User: The target is a polymerase nucleotidyl transferase domain-containing protein from Pseudomonadota, possibly just one domain of it: MHLSIAQARDALAALCRRHHIERLEVFGSAARGDDFKPQSDADLLVSFEPGYRVGLDEWDAARRDFEALLGRRVDLVQAGAVRNPFVLRQIERERELLYAA

The starting binder is a nanobody: QVQLVESGGGSVQAGGSLRLSCAASGRTDGVKRMAWFRQAPGKERENVAVIVLKIDIAYYAESVKGRFTISRDNAKNTVYLQMNSLKPEDTAVYYCAATEKKYGDYYLASSYDYWGQGTQVTVSS

Predicted structure:
Amino acid sequence: MHLSIAQARDALAALCRRHHIERLEVFGSAARGDDFKPQSDADLLVSFEPGYRVGLDEWDAARRDFEALLGRRVDLVQAGAVRNPFVLRQIERERELLYAA
Amino acid sequence: QVQLVESGGGSVQAGGSLRLSCAASGRTDGVKRMAWFRQAPGKERENVAVIVLKIDIAYYAESVKGRFTISRDNAKNTVYLQMNSLKPEDTAVYYCAATEKKYGDYYLASSYDYWGQGTQVTVSS
């Protein structure tokens, strides 16, 4: 896990609580800690609390706050929404837990 | 365009507390992040704490977690560093820093555009 993500773990947890997220994980280069540069996107896998309604506004607000916190673009992916088997395999190899309620 | 002035440094015995202040002036409305850095003699300047102003959330270096707290007043022109349970290893010049950049690694000094003059903190055993 890249230092910029690991150092922010407690702050990421606070954002998760604010946005009704029960589980947050990192994958991709940020999780591997290889070739993760200042301009690289942070790939985050999110599960929202049961019963919380997530529309486009709520999704975009969460993404923007994670971007402000991490100082980079965030690719926010809902857990269980990925269907591409190559992407799923990559996520399963790389995923690291950041927050669980 | 942003001027930063630190205060509150001084000498204290191990286990004591100090509160640093950083007063920001000038065109501060574009500032995205403020941070505290410190530099001990013979060492590189290192990040201590960062506050992200849009979301009012902070994070800390591992060496100070649970002991230091960064905060700001409601006027948003002054940032504080509350330092508790101080150790001799915390002895350093403490610098306030600010940036208008949207992106950048928060722990790197190169990510910050504006710097204060520094305030000395000395913790004796």
């Amino acid at each position: 896990m890249h230092l910029s993500i690991a150092q922010a773990r407690d702050a990421l947890a606070a954002l998760c609580r604010r946005h009704h997220i029960e589980r947050l994980e990192v994958f991709g280069s940020a999780a591997r800690g290889d070739d993760f540069k200042p301009q690289s996107d942070a790939d985050l896998l999110v599960s929202f609390e049961p019963g919380y309604r997530v529309g486009l506004d709520e999704w975009d607000a969460a993404r923007r706050d994670f971007e402000a916190l991490l100082g980079r673009r965030v690719d926010l992916v809902q857990a269980g929404a990925v269907r591409n088997p190559f992407v799923l395999r990559q996520i399963e190899r790389e995923r690291e837990l950041l927050y669980a309620a | 365009q942003v001027q930063l002035v630190e205060s509150g440094g001084g000498s204290v015995q191990a286990g004591g507390s100090l509160r640093l202040s950083c007063a920001a002036s000038g065109r501060t409305d574009g500032v995205k992040r403020m941070a505290w850095f410190r530099q001990a003699p013979g060492k590189e300047r290192e990040n201590v704490a960062v506050i992200v102003l849009k979301i009012d959330i902070a994070y800390y270096a591992e060496s100070v977690k649970g002991r230091f707290t960064i905060s700001r007043d409601n006027a948003k022109n002054t940032v504080y560093l509350q330092m508790n349970s101080l150790k001799p290893e915390d002895t350093a010049v403490y610098y306030c820093a600010a940036t208008e950049k949207k992106y950048g690694d928060y722990y790197l000094a190169s990510s910050y555009d504006y710097w204060g003059q520094g305030t000395q903190v000395t913790v004796s055993s």

Where does it sit?

Model: Against two helical stretches of the target, L3 to R18 and D65 to L70, and the loop from G71 to R73, mainly through its CDR2 and CDR3. Numbering is sequential along each chain, without an antibody scheme. All structures and binding outcomes here are computed, not measured. Each candidate is compared with the baseline, the best design so far.

User: Is K102L in the binder a gain or a loss for binding?

Model: Seemingly neither; the prediction is a wash. Lysine and leucine at this CDR3 position both only graze the target's G71, so the charge appears to matter little. The baseline stays.

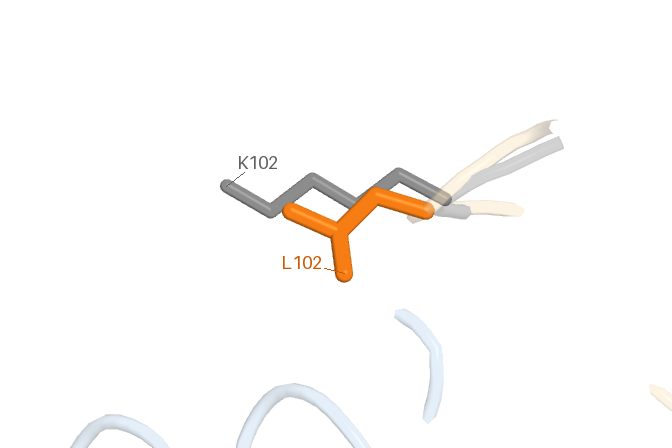
K102L, with no target residue near enough to draw; close-ups show the old side chain in gray, the new in orange and target residues in blue. Throughout, dashed lines are the polar contacts of just the one model drawn; the description keeps to bonds found in a majority of the models.

User: If the binder carries G104P, does binding get stronger?

Model: No, it is predicted to weaken sharply. G104 in CDR3 makes a backbone hydrogen bond with the target's G71, and the proline candidate has no reliable pose. Proline lacks an amide hydrogen and restricts the backbone, either of which could upset that pairing. G104 stays.

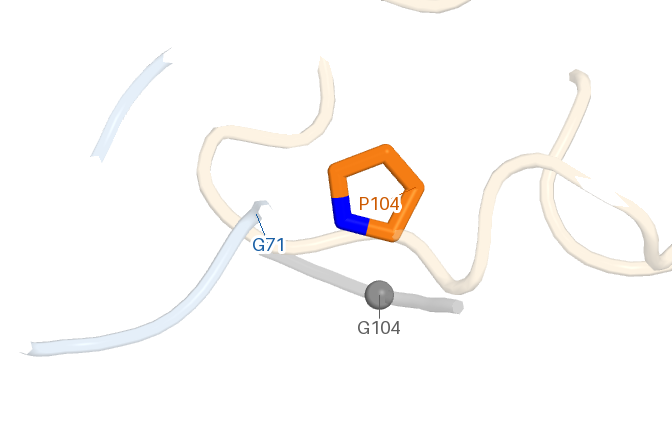
G104P beside the target's G71.

User: What does V52L do to affinity?

Model: It greatly reduces predicted affinity. V52 in CDR2 rests on the target's A68 and L69, whereas with leucine no convincing complex emerges. The space probably suits a short side chain and cannot take the extra carbon, so valine remains.

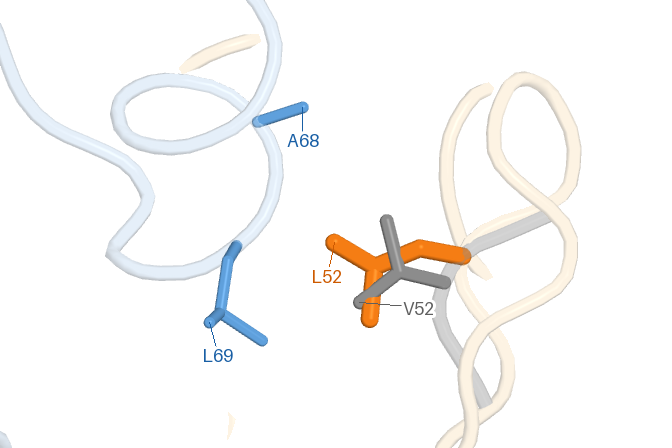
V52L with the target's A68 and L69.

User: Does I57V improve complementarity at the interface?

Model: No, modelled binding worsens. I57 in CDR2 lies against the target's A11, L15 and R18, while valine reaches only A11. The binder's Y106 gains a hydrogen bond to the backbone of target S4, but that apparently cannot repay the lost packing. The change is dropped.

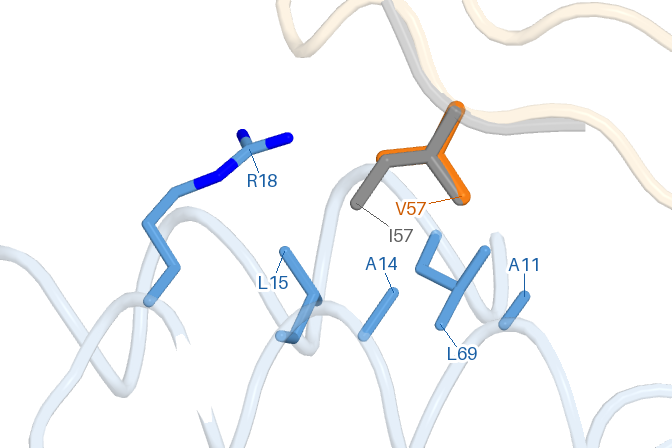
I57V with the target's A11, A14, L15, R18 and L69.

User: Is it true that L108D leaves binding unaffected?

Model: Yes, essentially, in the prediction. Neither residue at this CDR3 position keeps steady contact with the target. Elsewhere, the binder's I57 picks up target A14 and its Y107 loses target L3, with no net benefit. The baseline stands.

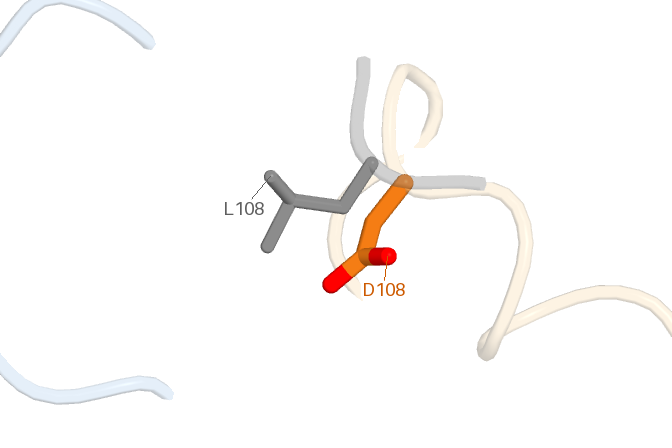
L108D, with no target residue close enough to show.

User: Is S110E a gain or a loss?

Model: The prediction shows neither. Serine and glutamate here in CDR3 both lack a lasting target contact, so the added charge seems to have no partner. It is not carried forward.

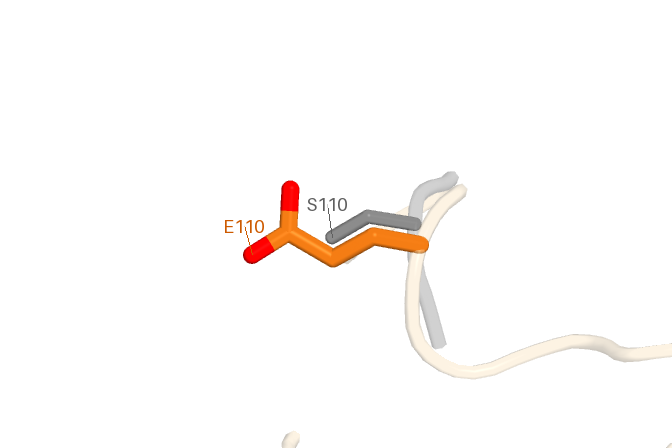
S110E, with no target residue within drawing range.

User: With Y59K, would the binder hold more tightly?

Model: No, it is expected to bind far more weakly. Y59 in CDR2 covers the target's A11 and L69, and the lysine candidate finds no dependable pose. Burying a charge against those nonpolar side chains is probably costly. The baseline is unchanged.

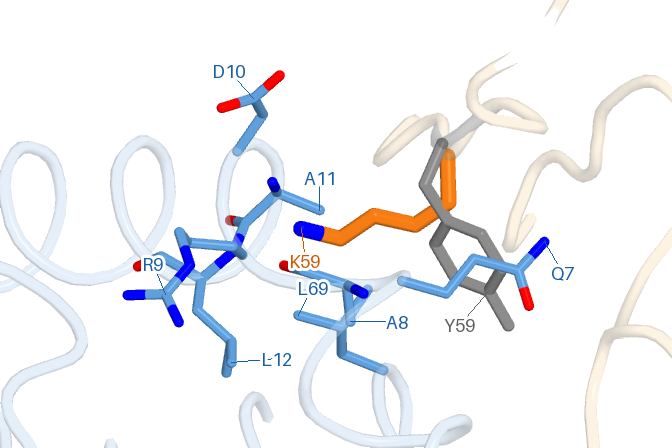
Y59K laid onto the baseline's pose, with the target's Q7 through L12 and L69.

User: How does K32N affect affinity?

Model: It raises predicted affinity. This CDR1 position has no steady target contact before or after. Elsewhere, the binder's R33 gains a hydrogen bond to the backbone of target L69 and its I55 gains packing on target A68, while its K54 loses a salt bridge with target D65. The benefit may come from the loops settling differently, though the contacts do not establish that. K32N joins the baseline.

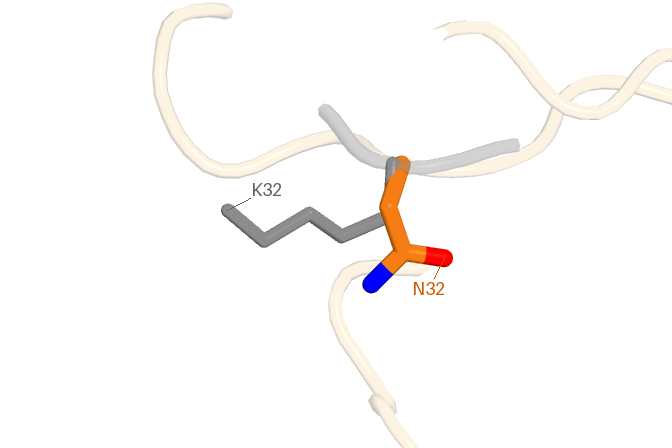
K32N, with no target residue near enough to appear.

User: Does I57M make the surfaces fit better?

Model: Yes, computed binding improves. Methionine keeps isoleucine's contacts with the target's A11 and L15, and trades R18 for A14. Since the shorter valine does worse, reach along this nonpolar helix face seems to count. I57M enters the baseline alongside K32N.

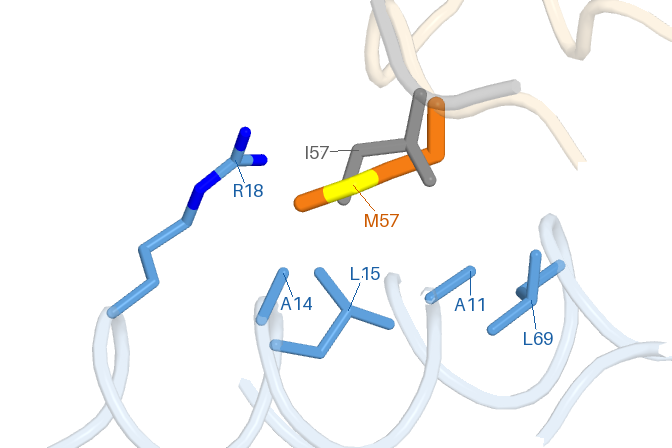
I57M with the target's A11, A14, L15, R18 and L69.

User: Would binding be the same with G104F?

Model: No, predicted binding drops steeply. The backbone hydrogen bond with target G71 survives. The binder's Y59 gains one to the backbone of target L69, but both it and the binder's Y107 lose packing on target Q7. With proline also faring badly, the loop probably needs glycine's small size or flexibility. G104 is kept.

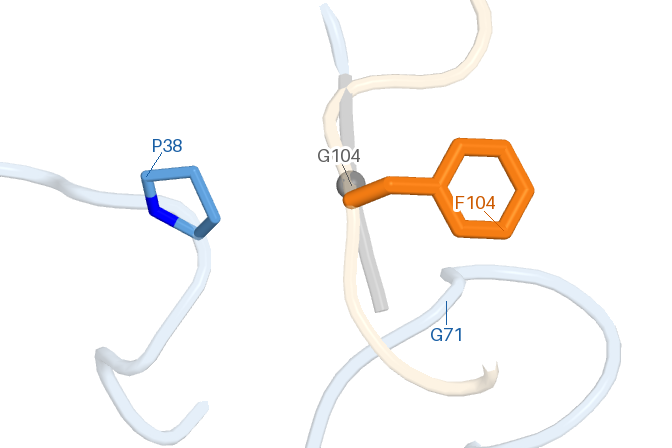
G104F with the target's P38 and G71.

User: Does Y59F count as a gain or a loss?

Model: Seemingly a loss, by the prediction. In the current baseline, Y59 lies against the target's Q7, A8 and L69. Phenylalanine retains only L69, although the binder's Y106 adds contact with target L70. Without its hydroxyl, the ring appears to cover less of the first helix. The change is set aside.

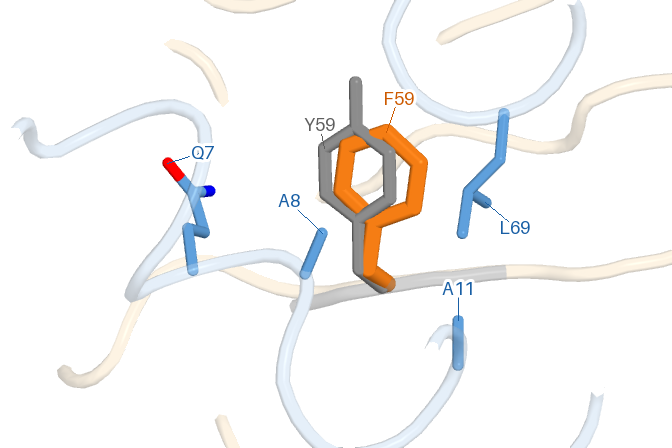
Y59F with the target's Q7, A8, A11 and L69.

User: If the binder carries I55Y, does its grip strengthen?

Model: No, the modelled grip is much weaker. I55 in CDR2 nestles among the target's L15, D65, A68 and L69, and its backbone hydrogen-bonds to target R18. With tyrosine the binder docks differently, placing the ring against the target's F27, D75, V77, V82 and V87, with hydrogen bonds to D75 and the R83 backbone. The ring is probably too bulky for the original niche, so I55 stays.

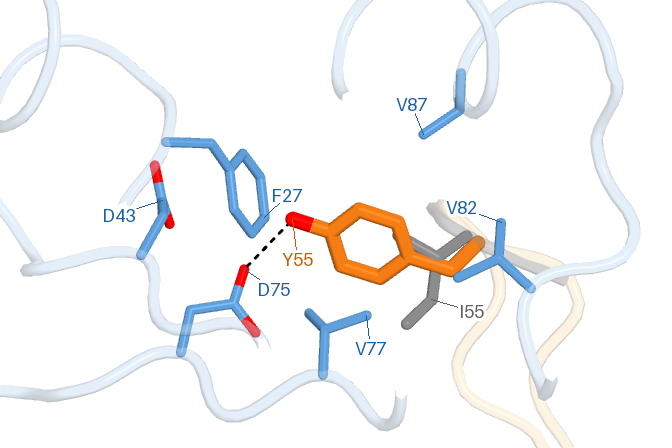
I55Y, with the baseline binder laid onto the candidate's pose and the target's F27, D43, D75, V77, V82 and V87 drawn.

User: What does I55T do to affinity?

Model: It lowers predicted affinity severely, leaving no trustworthy pose. Threonine branches like isoleucine but is shorter and polar, likely a poor match for the target's L15, A68 and L69. Together with tyrosine, this suggests that both size and nonpolar character matter. Isoleucine remains.

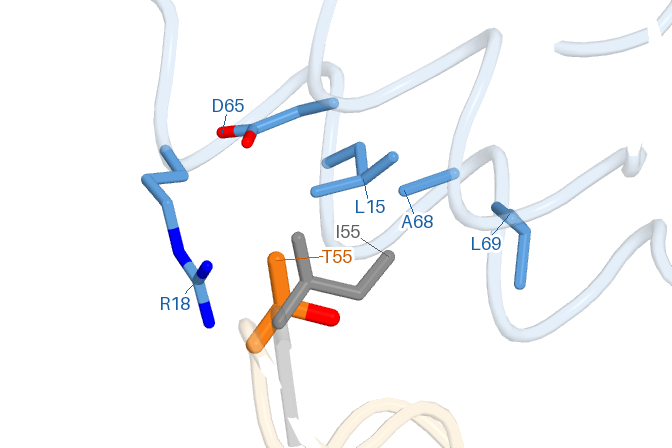
I55T with the target's L15, R18, D65, A68 and L69.

User: Does Y103D improve complementarity?

Model: No, predicted binding is far worse. Y103 in CDR3 lies along the target's G71, R72 and R73, while aspartate merely brushes P38, G71 and R72. An acid near arginines sounds attractive, but no salt bridge appears, and the ring's broad surface seems more valuable. The baseline keeps Y103.

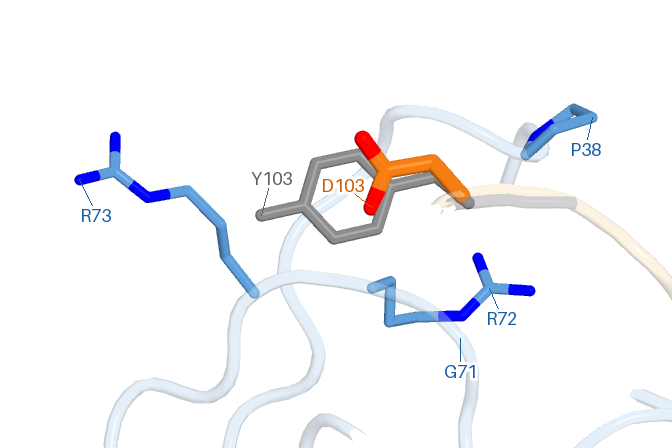
Y103D with the target's P38, G71, R72 and R73.

User: Is it true that Y59I makes no difference to binding?

Model: No, binding is predicted to rise. Isoleucine holds the same target residues as tyrosine: Q7, A8 and L69. The binder's Y106 gains packing on target S4 and Q7, plus a hydrogen bond to the S4 backbone. Meanwhile, the binder's R33 loses its bond to the target's A68 backbone, and its Y107 leaves target Q7. Given the lysine and phenylalanine results, an uncharged side chain that keeps hold of both helices seems best, and a compact one may let Y106 settle closer. Y59I joins the baseline.

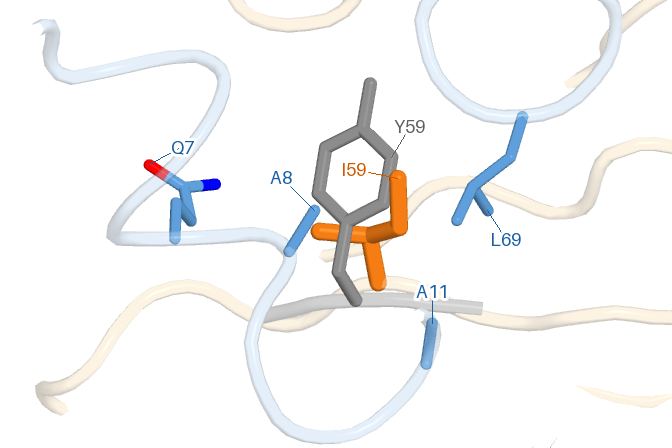
Y59I with the target's Q7, A8, A11 and L69.

User: Is Y107D a gain or a loss?

Model: A predicted loss. Y107 in CDR3 leans on the target's L3 and S4, whereas aspartate only skims target Q7, and the binder's Y106 loses its packing on that residue. A short, charged side chain presumably cannot replace a ring against leucine. Y107 stays.

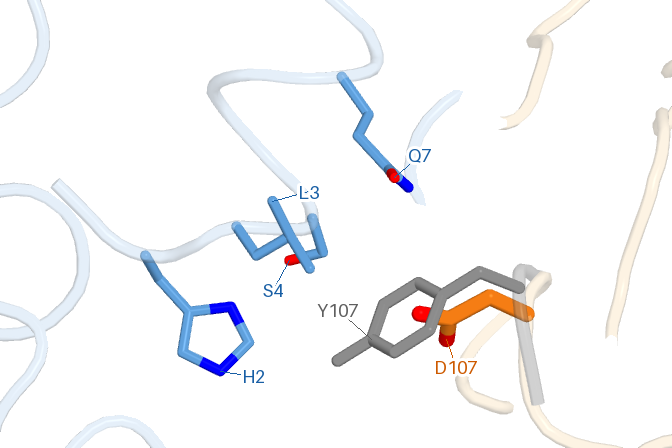
Y107D with the target's H2, L3, S4 and Q7.

User: Which design comes out best?

Model: The one carrying K32N, I57M and Y59I, which has a confidently modelled interface and is predicted to bind far better than the start: QVQLVESGGGSVQAGGSLRLSCAASGRTDGVNRMAWFRQAPGKERENVAVIVLKIDMAIYAESVKGRFTISRDNAKNTVYLQMNSLKPEDTAVYYCAATEKKYGDYYLASSYDYWGQGTQVTVSS

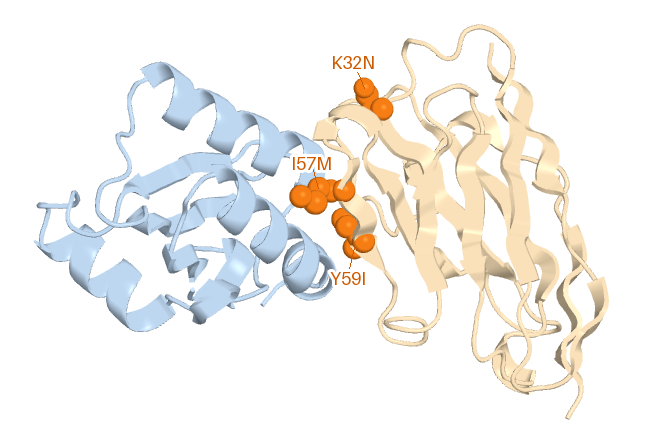
The final complex, with the target pale blue, the binder pale orange and the side chains that differ from the start as orange spheres.

User: What does this target want from a binder?

Model: The predictions favor closely fitted nonpolar side chains from CDR2 against the two helices. That means a small valine at 52 on target A68 and L69, isoleucine at 55 between target L15 and L69, a long methionine at 57 on target A14 and L15, and isoleucine at 59 across target Q7, A8 and L69.

In CDR3, they favor tyrosine at 103 along the target's arginine-bearing loop, glycine at 104 pairing with target G71, and tyrosine at 107 on target L3 and S4. The binder's Y106 also holds target S4 and Q7, and salt bridges join its K65 to target D10 and its D105 to target R72, though no candidate tests those three positions. Away from the interface, asparagine is preferred to lysine at binder position 32, while the changes at 102, 108 and 110 make little difference.

The predictions argue against extra bulk at binder positions 52, 55 and 104, proline at 104, shorter side chains at 55 and 57, lysine or phenylalanine at 59, and aspartate in place of the rings at 103 and 107.